User: The target is a DUF3024 domain-containing protein from Acidimicrobiaceae: MAVSEFELFKINRYCDQRVPTRARDQVRVESSVRGNTVTIVECRAPWRESLTEWTKHEVARLRVNVSTGKWSLFWRDRNNKWNPYDLVDAGTLDEMLAAIDEDVTCIFWG
The starting design is a 94-residue minibinder: QEEEDFLRFLRSPPGMASFARYAIDVLGSRSPRVREIMEDRLDRDLDDFDPDPENFAFFFSNRGFRDDPFLRPRFPRFAYRLYLRLPRFRARRR

The two are predicted to dock like this:
């Protein structure tokens, strides 16, 4: 019970909506899928001469429990460890995307 | 004028850190978990911050980076997002 194509479409539509057209040469938001896990990644064009490639920052992680069909949300701490975003209970993908977008802690987009 | 003074304050790494701590105290006052996550983000941004003042000044002297929230570096962006969430700073400075 991997992530469905419809669920991936929802996630990718959200990622695309995050970045206005005027900024797409400098900022992009993408998703990366592995098994039951989808990671949202913010990418930025090189902004100084010491950078030669786009930088990537893993913003949020979504995971579906195949037994329950419920989605959970994770945030990346300062030690690069993924932690449950326990401000929101496991639930629908739409609920997780809404929590990412509201970003009450400023950990995702802030 | 107060917004411009605030933005100049954010151009100083110590000033940004002081403001961010204040904002986290306010925004996280009713939720230890919100405070904890915001503090972790602040600590990470400070660890990732390039201490070279010339690079820092470059971000704030370049109008494209200063004036477009999607182009701002993460630490100034975090501080500015906290500022926007504080109704006193957004609606009035007092």
């Amino acid at each position: 019970m991997a992530v469905s194509e419809f669920e991936l479409f929802k996630i990718n539509r959200y990622c695309d909506q995050r970045v206005p057209t005027r900024a797409r040469d400098q900022v992009r938001v993408e998703s990366s899928v592995r098994g039951n896990t989808v990671t949202i990644v913010e990418c930025r064009a090189p902004w100084r001469e010491s950078l030669t490639e786009w930088t990537k920052h893993e913003v949020a992680r979504l995971r579906v429990n195949v037994s329950t069909g419920k989605w959970s949300l994770f945030w990346r701490d300062r030690n690069n460890k993924w932690n449950p975003y326990d401000l929101v209970d496991a639930g629908t993908l739409d609920e997780m995307l809404a929590a990412i977008d509201e970003d009450v802690t400023c950990i995702f987009w802030g | 004028q107060e917004e411009e003074d605030f933005l100049r304050f954010l151009r100083s790494p110590p000033g940004m850190a002081s403001f961010a701590r204040y904002a986290i105290d306010v925004l996280g006052s009713r939720s230890p978990r919100v405070r904890e996550i915001m503090e972790d983000r602040l600590d990470r941004d400070l660890d990732d911050f390039d201490p070279d003042p010339e690079n820092f000044a470059f971000f704030f002297s370049n109008r494209g980076f200063r004036d477009d929230p999607f182009l701002r570096p993460r630490f100034p962006r975090f501080a500015y997002r906290l500022y926007l969430r504080l109704p006193r700073f957004r609606a009035r400075r007092r």
What is the site like?

Expert: The target offers tryptophans (Trp47, Trp75, Trp109), arginines (Arg22, Arg44, Arg48, Arg78) and a C-terminal stretch from Glu102 to Gly110. Every structure and binding outcome here is computed, and none is measured.

User: Mutations are in the binder, and each mutant is compared with the incumbent, the best design so far. Take glutamate in place of Arg33, methionine in place of Phe59, threonine in place of Asp68 and lysine in place of Arg85. Gain, loss or neutral?

Expert: A large predicted loss, with no reliable placement on the target. Arg33 and Asp68 pair with the target's Asp86 and Arg22, so removing their complementary charges may contribute.

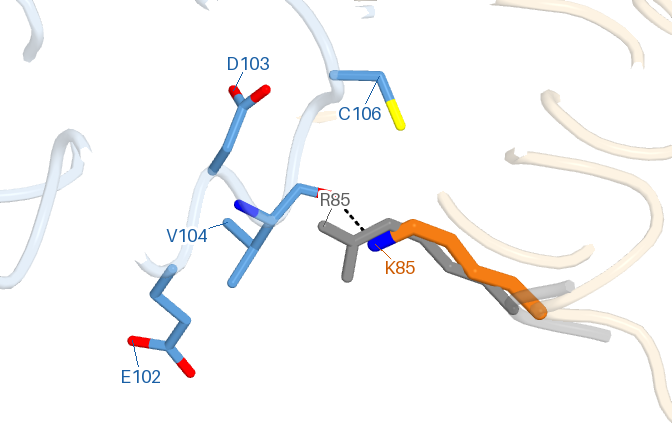
Lysine (new, orange) in place of Arg85 (old, gray), with target Glu102, Asp103, Val104 and Cys106 in blue. These views use one predicted model apiece and draw its polar contacts as dashes; the text follows the consensus of the predictions, so the two can differ.

User: With aspartate in place of Arg41 and glutamine in place of Arg77, how does binding compare?

Expert: It is predicted to be far worse, and the pose is uncertain. Both arginines hydrogen-bond to the backbone of target Gly110, and Arg77 pairs with target Glu42. This region probably prefers long, positive donors.

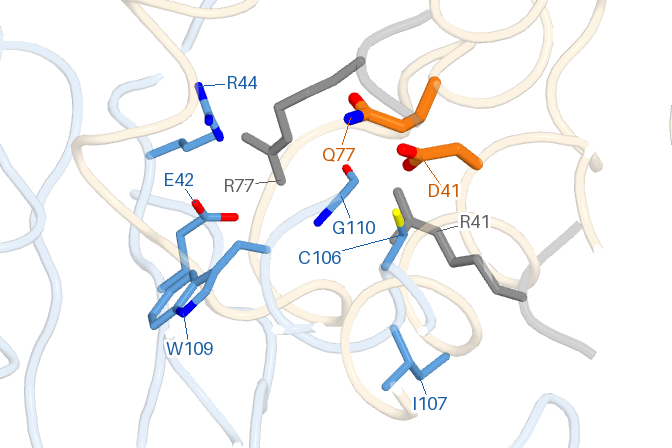
Aspartate 41 and glutamine 77, overlaid on the earlier pose near target Glu42 and Gly110.

User: Which way do isoleucine in place of Met38 and methionine in place of Arg44 push binding?

Expert: Sharply downward in the prediction, leaving no dependable complex. Met38 rests on target Thr105, while binder Arg44 hydrogen-bonds to the backbone of target Arg76, which methionine's side chain cannot do. Either mutation could be responsible.

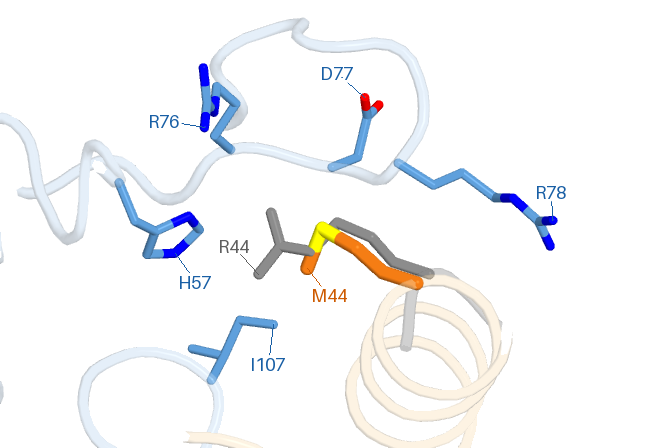
Methionine in place of binder Arg44, near target Arg76, Asp77 and Arg78.

User: What's the outcome of glutamine in place of Asn55, valine in place of Phe59, tyrosine in place of Arg81 and glutamate in place of Arg85?

Expert: A large predicted reduction, with docking unresolved. Arg85 donates hydrogen bonds to the backbone of target Glu102 and Asp103. Glutamate cannot, and may be repelled by those acids, though it isn't tested alone.

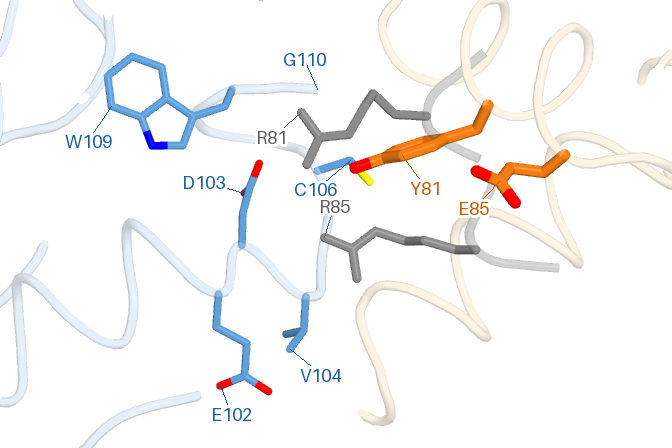
Tyrosine 81 and glutamate 85, overlaid on the earlier pose near target Glu102, Asp103 and Trp109.

User: Claim: alanine in place of Ser18 with tryptophan in place of Phe70 makes a better binder. Agree or disagree?

Expert: Agree, it is predicted to bind better and becomes the incumbent. Phe70 lies against target Pro20. Tryptophan also reaches target Arg18, Val27 and Trp109, keeping the backbone hydrogen bond to target Arg44. The larger ring plausibly fills the surface better, though Ala18, with no lasting contact, could help indirectly.

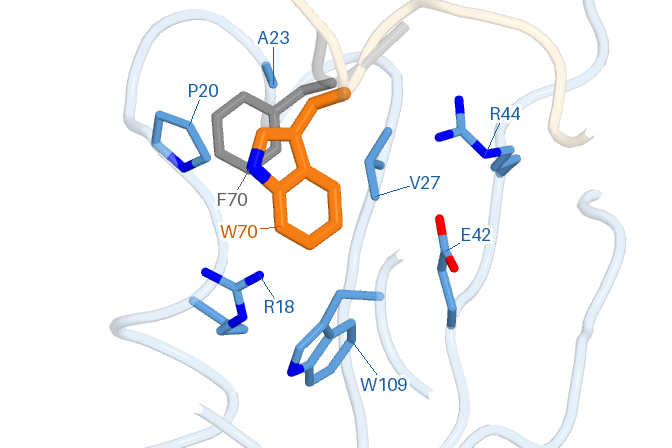
Tryptophan in place of Phe70, among target Arg18, Pro20, Val27 and Trp109.

User: Predict complex formation with serine in place of Met38, tryptophan in place of Asp40, isoleucine in place of Trp70 and phenylalanine in place of Leu82.

Expert: It is predicted to be strongly disfavoured, with no trustworthy pose. The mutant gives up the broad ring at 70 and the acid that pairs with target Arg78, both plausible costs.

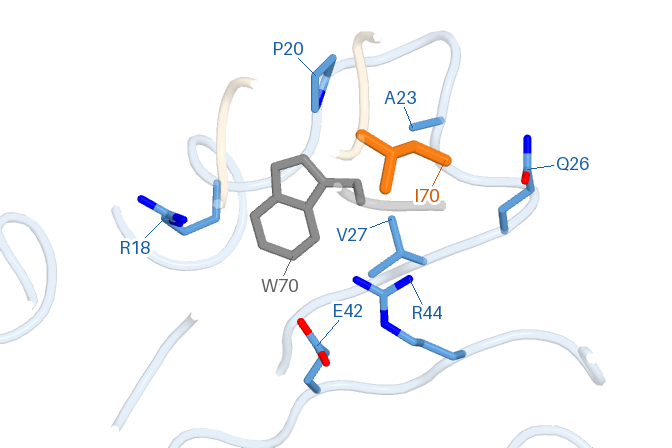
Isoleucine in place of Trp70, near target Arg18, Pro20 and Val27.

User: Gain, loss or neutral for glutamate in place of Asp43 and threonine in place of Phe78?

Expert: A predicted loss. Glu43 still touches target Arg78 but loses the salt bridge, despite keeping the charge. Thr78 leaves target Cys106 and only grazes Gly110, and binder Arg41 and Arg77 lose their hydrogen bonds to that glycine. Side-chain size may matter at both positions.

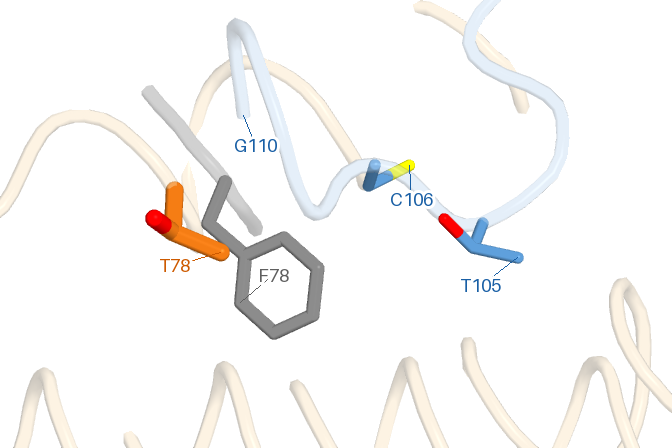
Threonine in place of Phe78, near target Thr105, Cys106 and Gly110.

User: How does binding compare with tyrosine in place of Asp50 and serine in place of Pro69?

Expert: It is predicted to be worse. Neither new residue holds a contact, and Asp50's salt bridge to target Arg48 disappears. Binder Trp70 also loses target Trp109, perhaps because serine loosens the loop that proline stiffens.

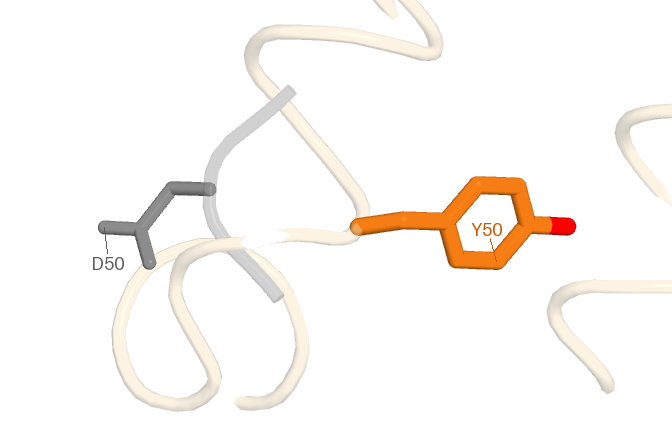
Tyrosine in place of Asp50, with the old binder overlaid on the new pose and no target residue near enough to draw.

User: Which way do valine in place of Arg44 and isoleucine in place of Phe78 push binding?

Expert: Far downward, by prediction, and the binder has no clear placement. Valine cannot supply the arginine's hydrogen bond to the target backbone, and isoleucine may cover target Cys106 less well than a flat ring.

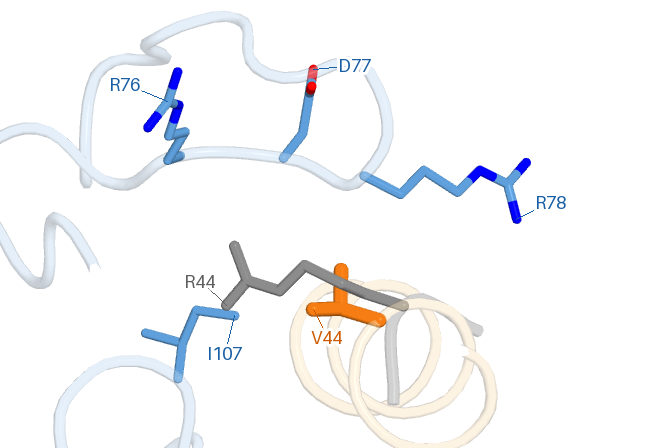
Valine in place of binder Arg44, near target Arg76, Asp77 and Arg78.

User: What's the outcome of aspartate in place of Glu54 and methionine in place of Asn55?

Expert: A predicted improvement, and both are carried forward. Glu54 has no persistent contact, whereas Asp54 forms a salt bridge with target Arg48. Asn55 only brushes that arginine, whereas Met55 lies against target Trp47, a good partner for a flexible nonpolar chain. Either or both may help.

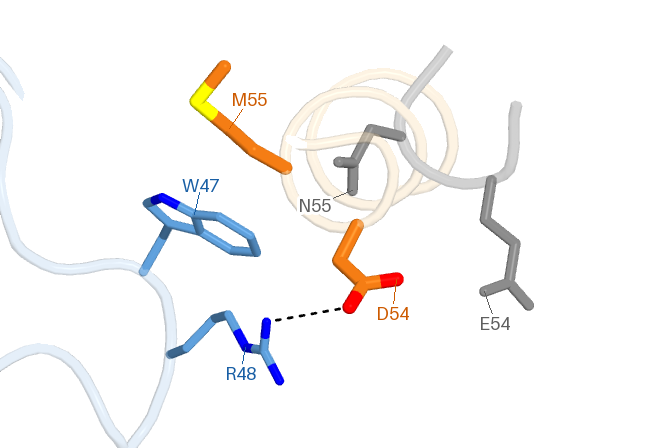
Aspartate 54 and methionine 55 beside target Trp47 and Arg48, with the old binder overlaid on the new pose.

User: Claim: glutamine in place of Arg33, leucine in place of Phe65, alanine in place of Leu71 and methionine in place of Arg77 improve binding. Agree?

Expert: Disagree; it is predicted to bind far worse. Gln33 touches target Asp86 without the salt bridge. Leu65 and Ala71 lose target Gln26, and Met77 gives up both the pairing with target Glu42 and the backbone hydrogen bonds to target Trp109 and Gly110.

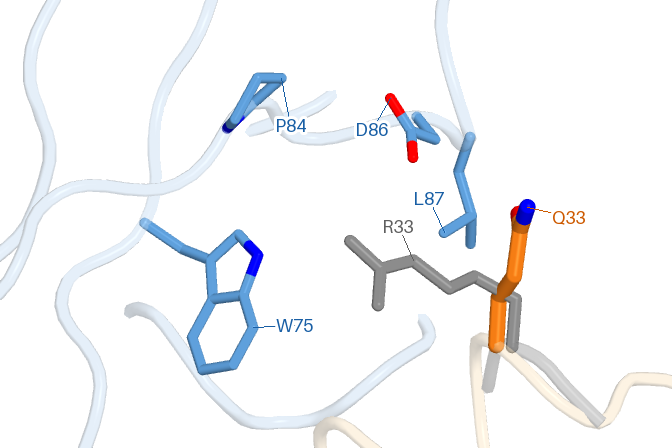
Glutamine in place of Arg33, near target Pro84, Asp86 and Leu87.

User: Predict complex formation with isoleucine in place of Val34, arginine in place of Asp40, lysine in place of Arg41 and glutamate in place of Asp68.

Expert: It is predicted to be heavily disfavoured, without a credible pose. Three mutations are conservative, but the fourth turns the partner of target Arg78 positive. Repulsion is a reasonable, unproven explanation.

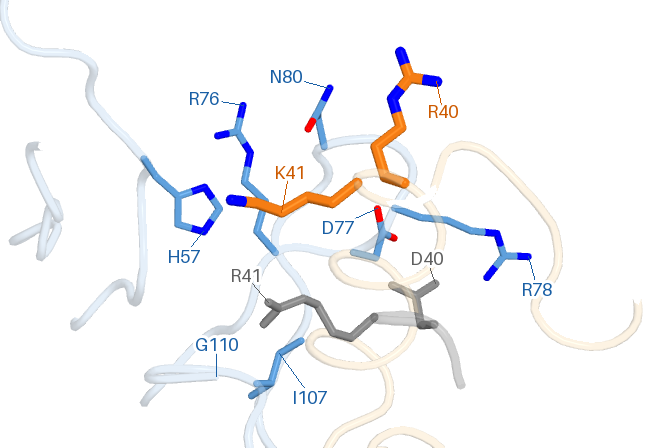
Arginine 40 and lysine 41, overlaid on the earlier pose near target Asp77, Arg78 and Gly110.

User: Take glutamate in place of Asp5, arginine in place of Glu36, tyrosine in place of Arg72 and lysine in place of Arg85. Gain, loss or neutral?

Expert: A predicted gain, making this the incumbent. The contacts don't explain it: Glu5 has no steady partner, Arg36 just grazes target Trp75, and binder Arg33 loses its salt bridge. Tyr72 keeps the backbone bond to target Arg44, and Lys85 keeps those to target Glu102 and Asp103. That suggests lysine isn't the first mutant's problem.

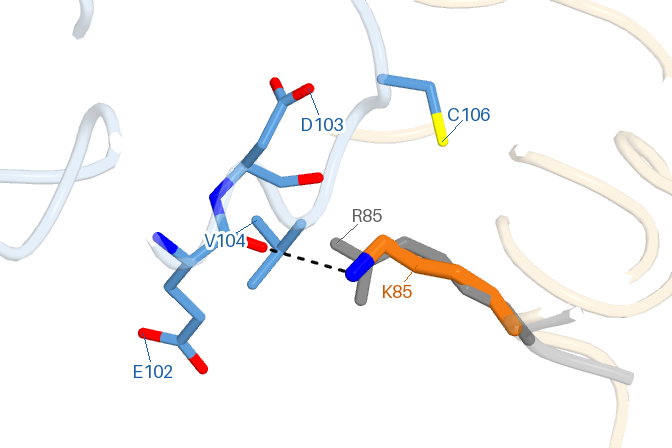
Lysine in place of Arg85, beside target Glu102, Asp103, Val104 and Cys106.

User: How does binding compare with tyrosine in place of Phe58 and alanine in place of Arg92?

Expert: It is predicted to be much worse, for unclear reasons. Tyr58 still meets target Trp47, and position 92 has no regular contact either way. Elsewhere, binder Arg44 trades hydrogen bonds to target Asp77 and Asn80 for one to Arg76.

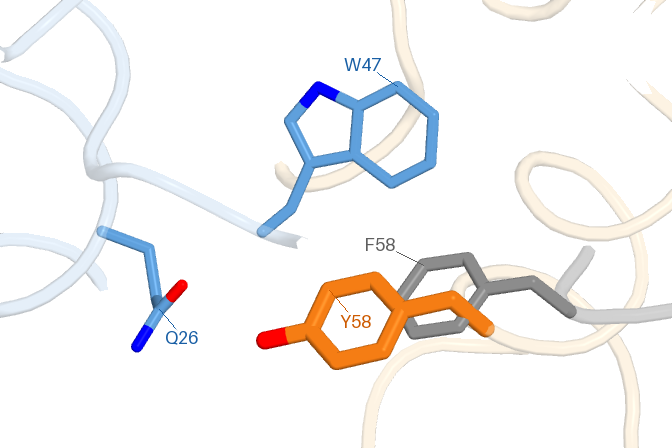
Tyrosine in place of Phe58, near target Gln26 and Trp47.

User: Which way does binding move with glutamate in place of Gly15, glutamate in place of Asp54, phenylalanine in place of Trp70 and alanine in place of Tyr72?

Expert: Steeply downward in the prediction. Glu54 loses target Arg48, and Phe70 retains target Pro20 but not Arg18, Val19, Val27 or Trp109. Ala72 preserves its backbone bond. This fits the earlier gains at 54 and 70 without isolating either.

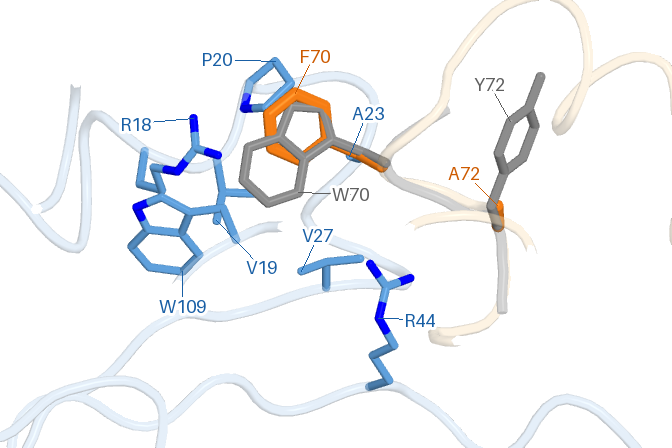
Phenylalanine 70 and alanine 72, near target Pro20, Val27, Arg44 and Trp109.

User: What's the outcome of serine in place of Asp40, threonine in place of Tyr72, serine in place of Arg74 and lysine in place of Phe78?

Expert: A large predicted reduction, with no well-defined complex. The mutant removes the acid beside target Arg78, the long chain against target His57 and the ring over target Cys106, so the cost may be shared.

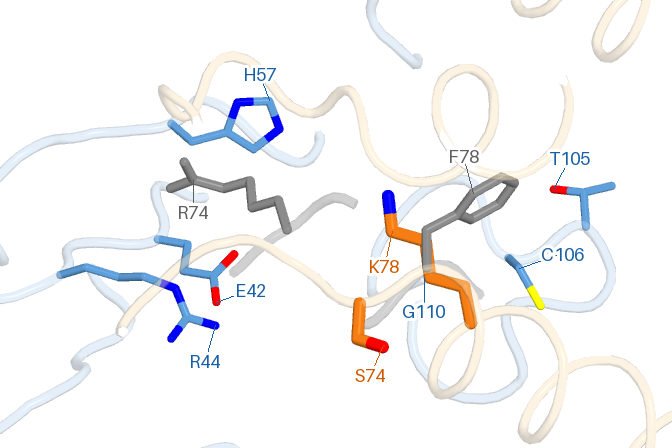
Lysine 78 and serine 74, near target His57, Cys106 and Gly110.

User: Claim: alanine in place of Val34 with tyrosine in place of Phe58 binds better. Agree?

Expert: Disagree; it is predicted to be about equal, so the incumbent stays. Ala34 keeps target Leu87 but loses Thr105, and Tyr58 comes away from target Trp47. Those contacts look dispensable here, and tyrosine alone seems unlikely to explain the drop seen alongside Ala92.

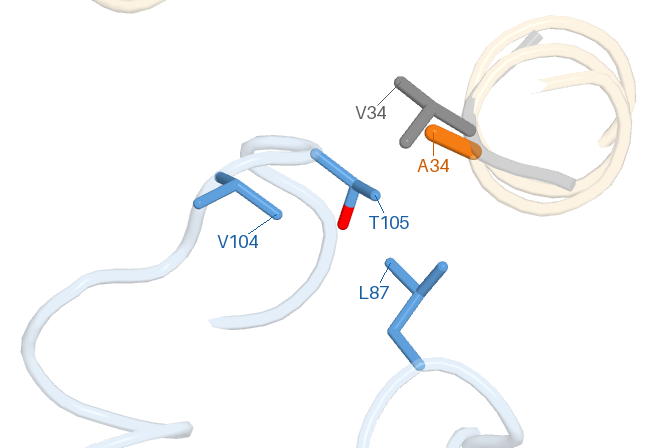
Alanine in place of Val34, near target Leu87, Val104 and Thr105.

User: Predict complex formation with serine in place of Asp40 and tyrosine in place of Phe58.

Expert: It is predicted to be strongly disfavoured. Ser40 keeps target Trp75 but loses Asp77 and Arg78, including the hydrogen bond to Arg78's backbone. Tyr58 again leaves target Trp47, but since that is tolerated alongside Ala34, serine is the likelier cause.

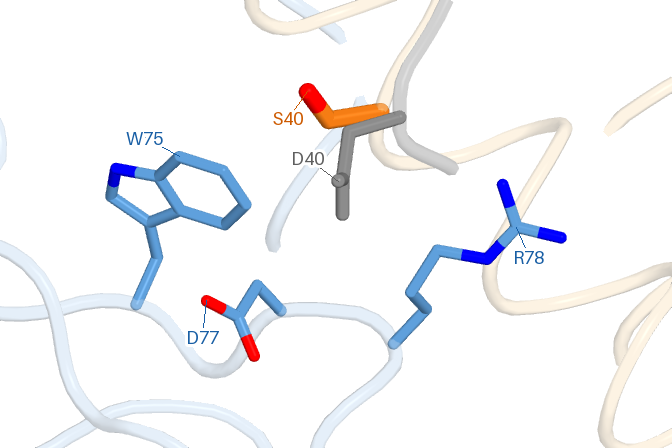
Serine in place of Asp40, near target Trp75, Asp77 and Arg78.

User: Which design is best overall?

Expert: The one carrying Glu5, Ala18, Arg36, Asp54, Met55, Trp70, Tyr72 and Lys85. It is predicted to bind far better than the start, with a confidently modelled interface.
Its sequence is: QEEEEFLRFLRSPPGMAAFARYAIDVLGSRSPRVRRIMEDRLDRDLDDFDPDPDMFAFFFSNRGFRDDPWLYPRFPRFAYRLYLKLPRFRARRR

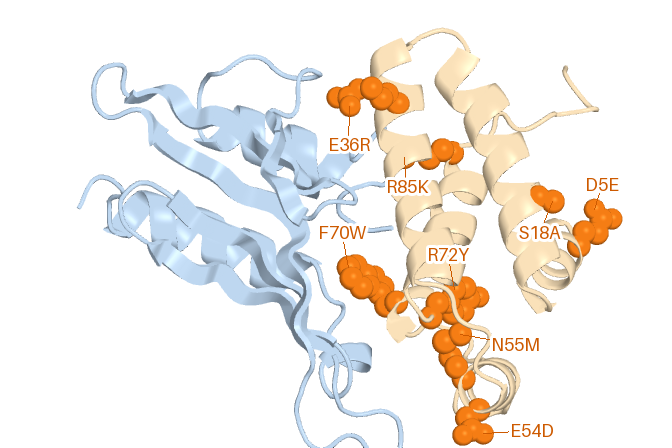
The final complex, with the target pale blue, the binder pale orange and side chains changed from the start as orange spheres.

User: What does this target want from a binder?

Expert: The predictions favor acids at binder positions 40, 43 and 47 around target Arg78, with the best evidence for Asp40, and nonpolar Ile37 and Met38 against target Thr105. They favor long, positive hydrogen-bond donors: arginine at 41 and 77 for target Gly110, arginine at 44 for target Asp77 and Asn80, and lysine or arginine at 85 for target Glu102 and Asp103.

They also favor a large aromatic ring at binder position 70 over target Pro20, Val27 and Trp109, phenylalanine at 78 over target Cys106, and Asp54 with Met55 against target Arg48 and Trp47.

They weigh against neutralizing or reversing those charges, shrinking the rings at 70 and 78, or lengthening the acids at 43 and 54. Since mutations always come in groups, each single-position preference remains an inference.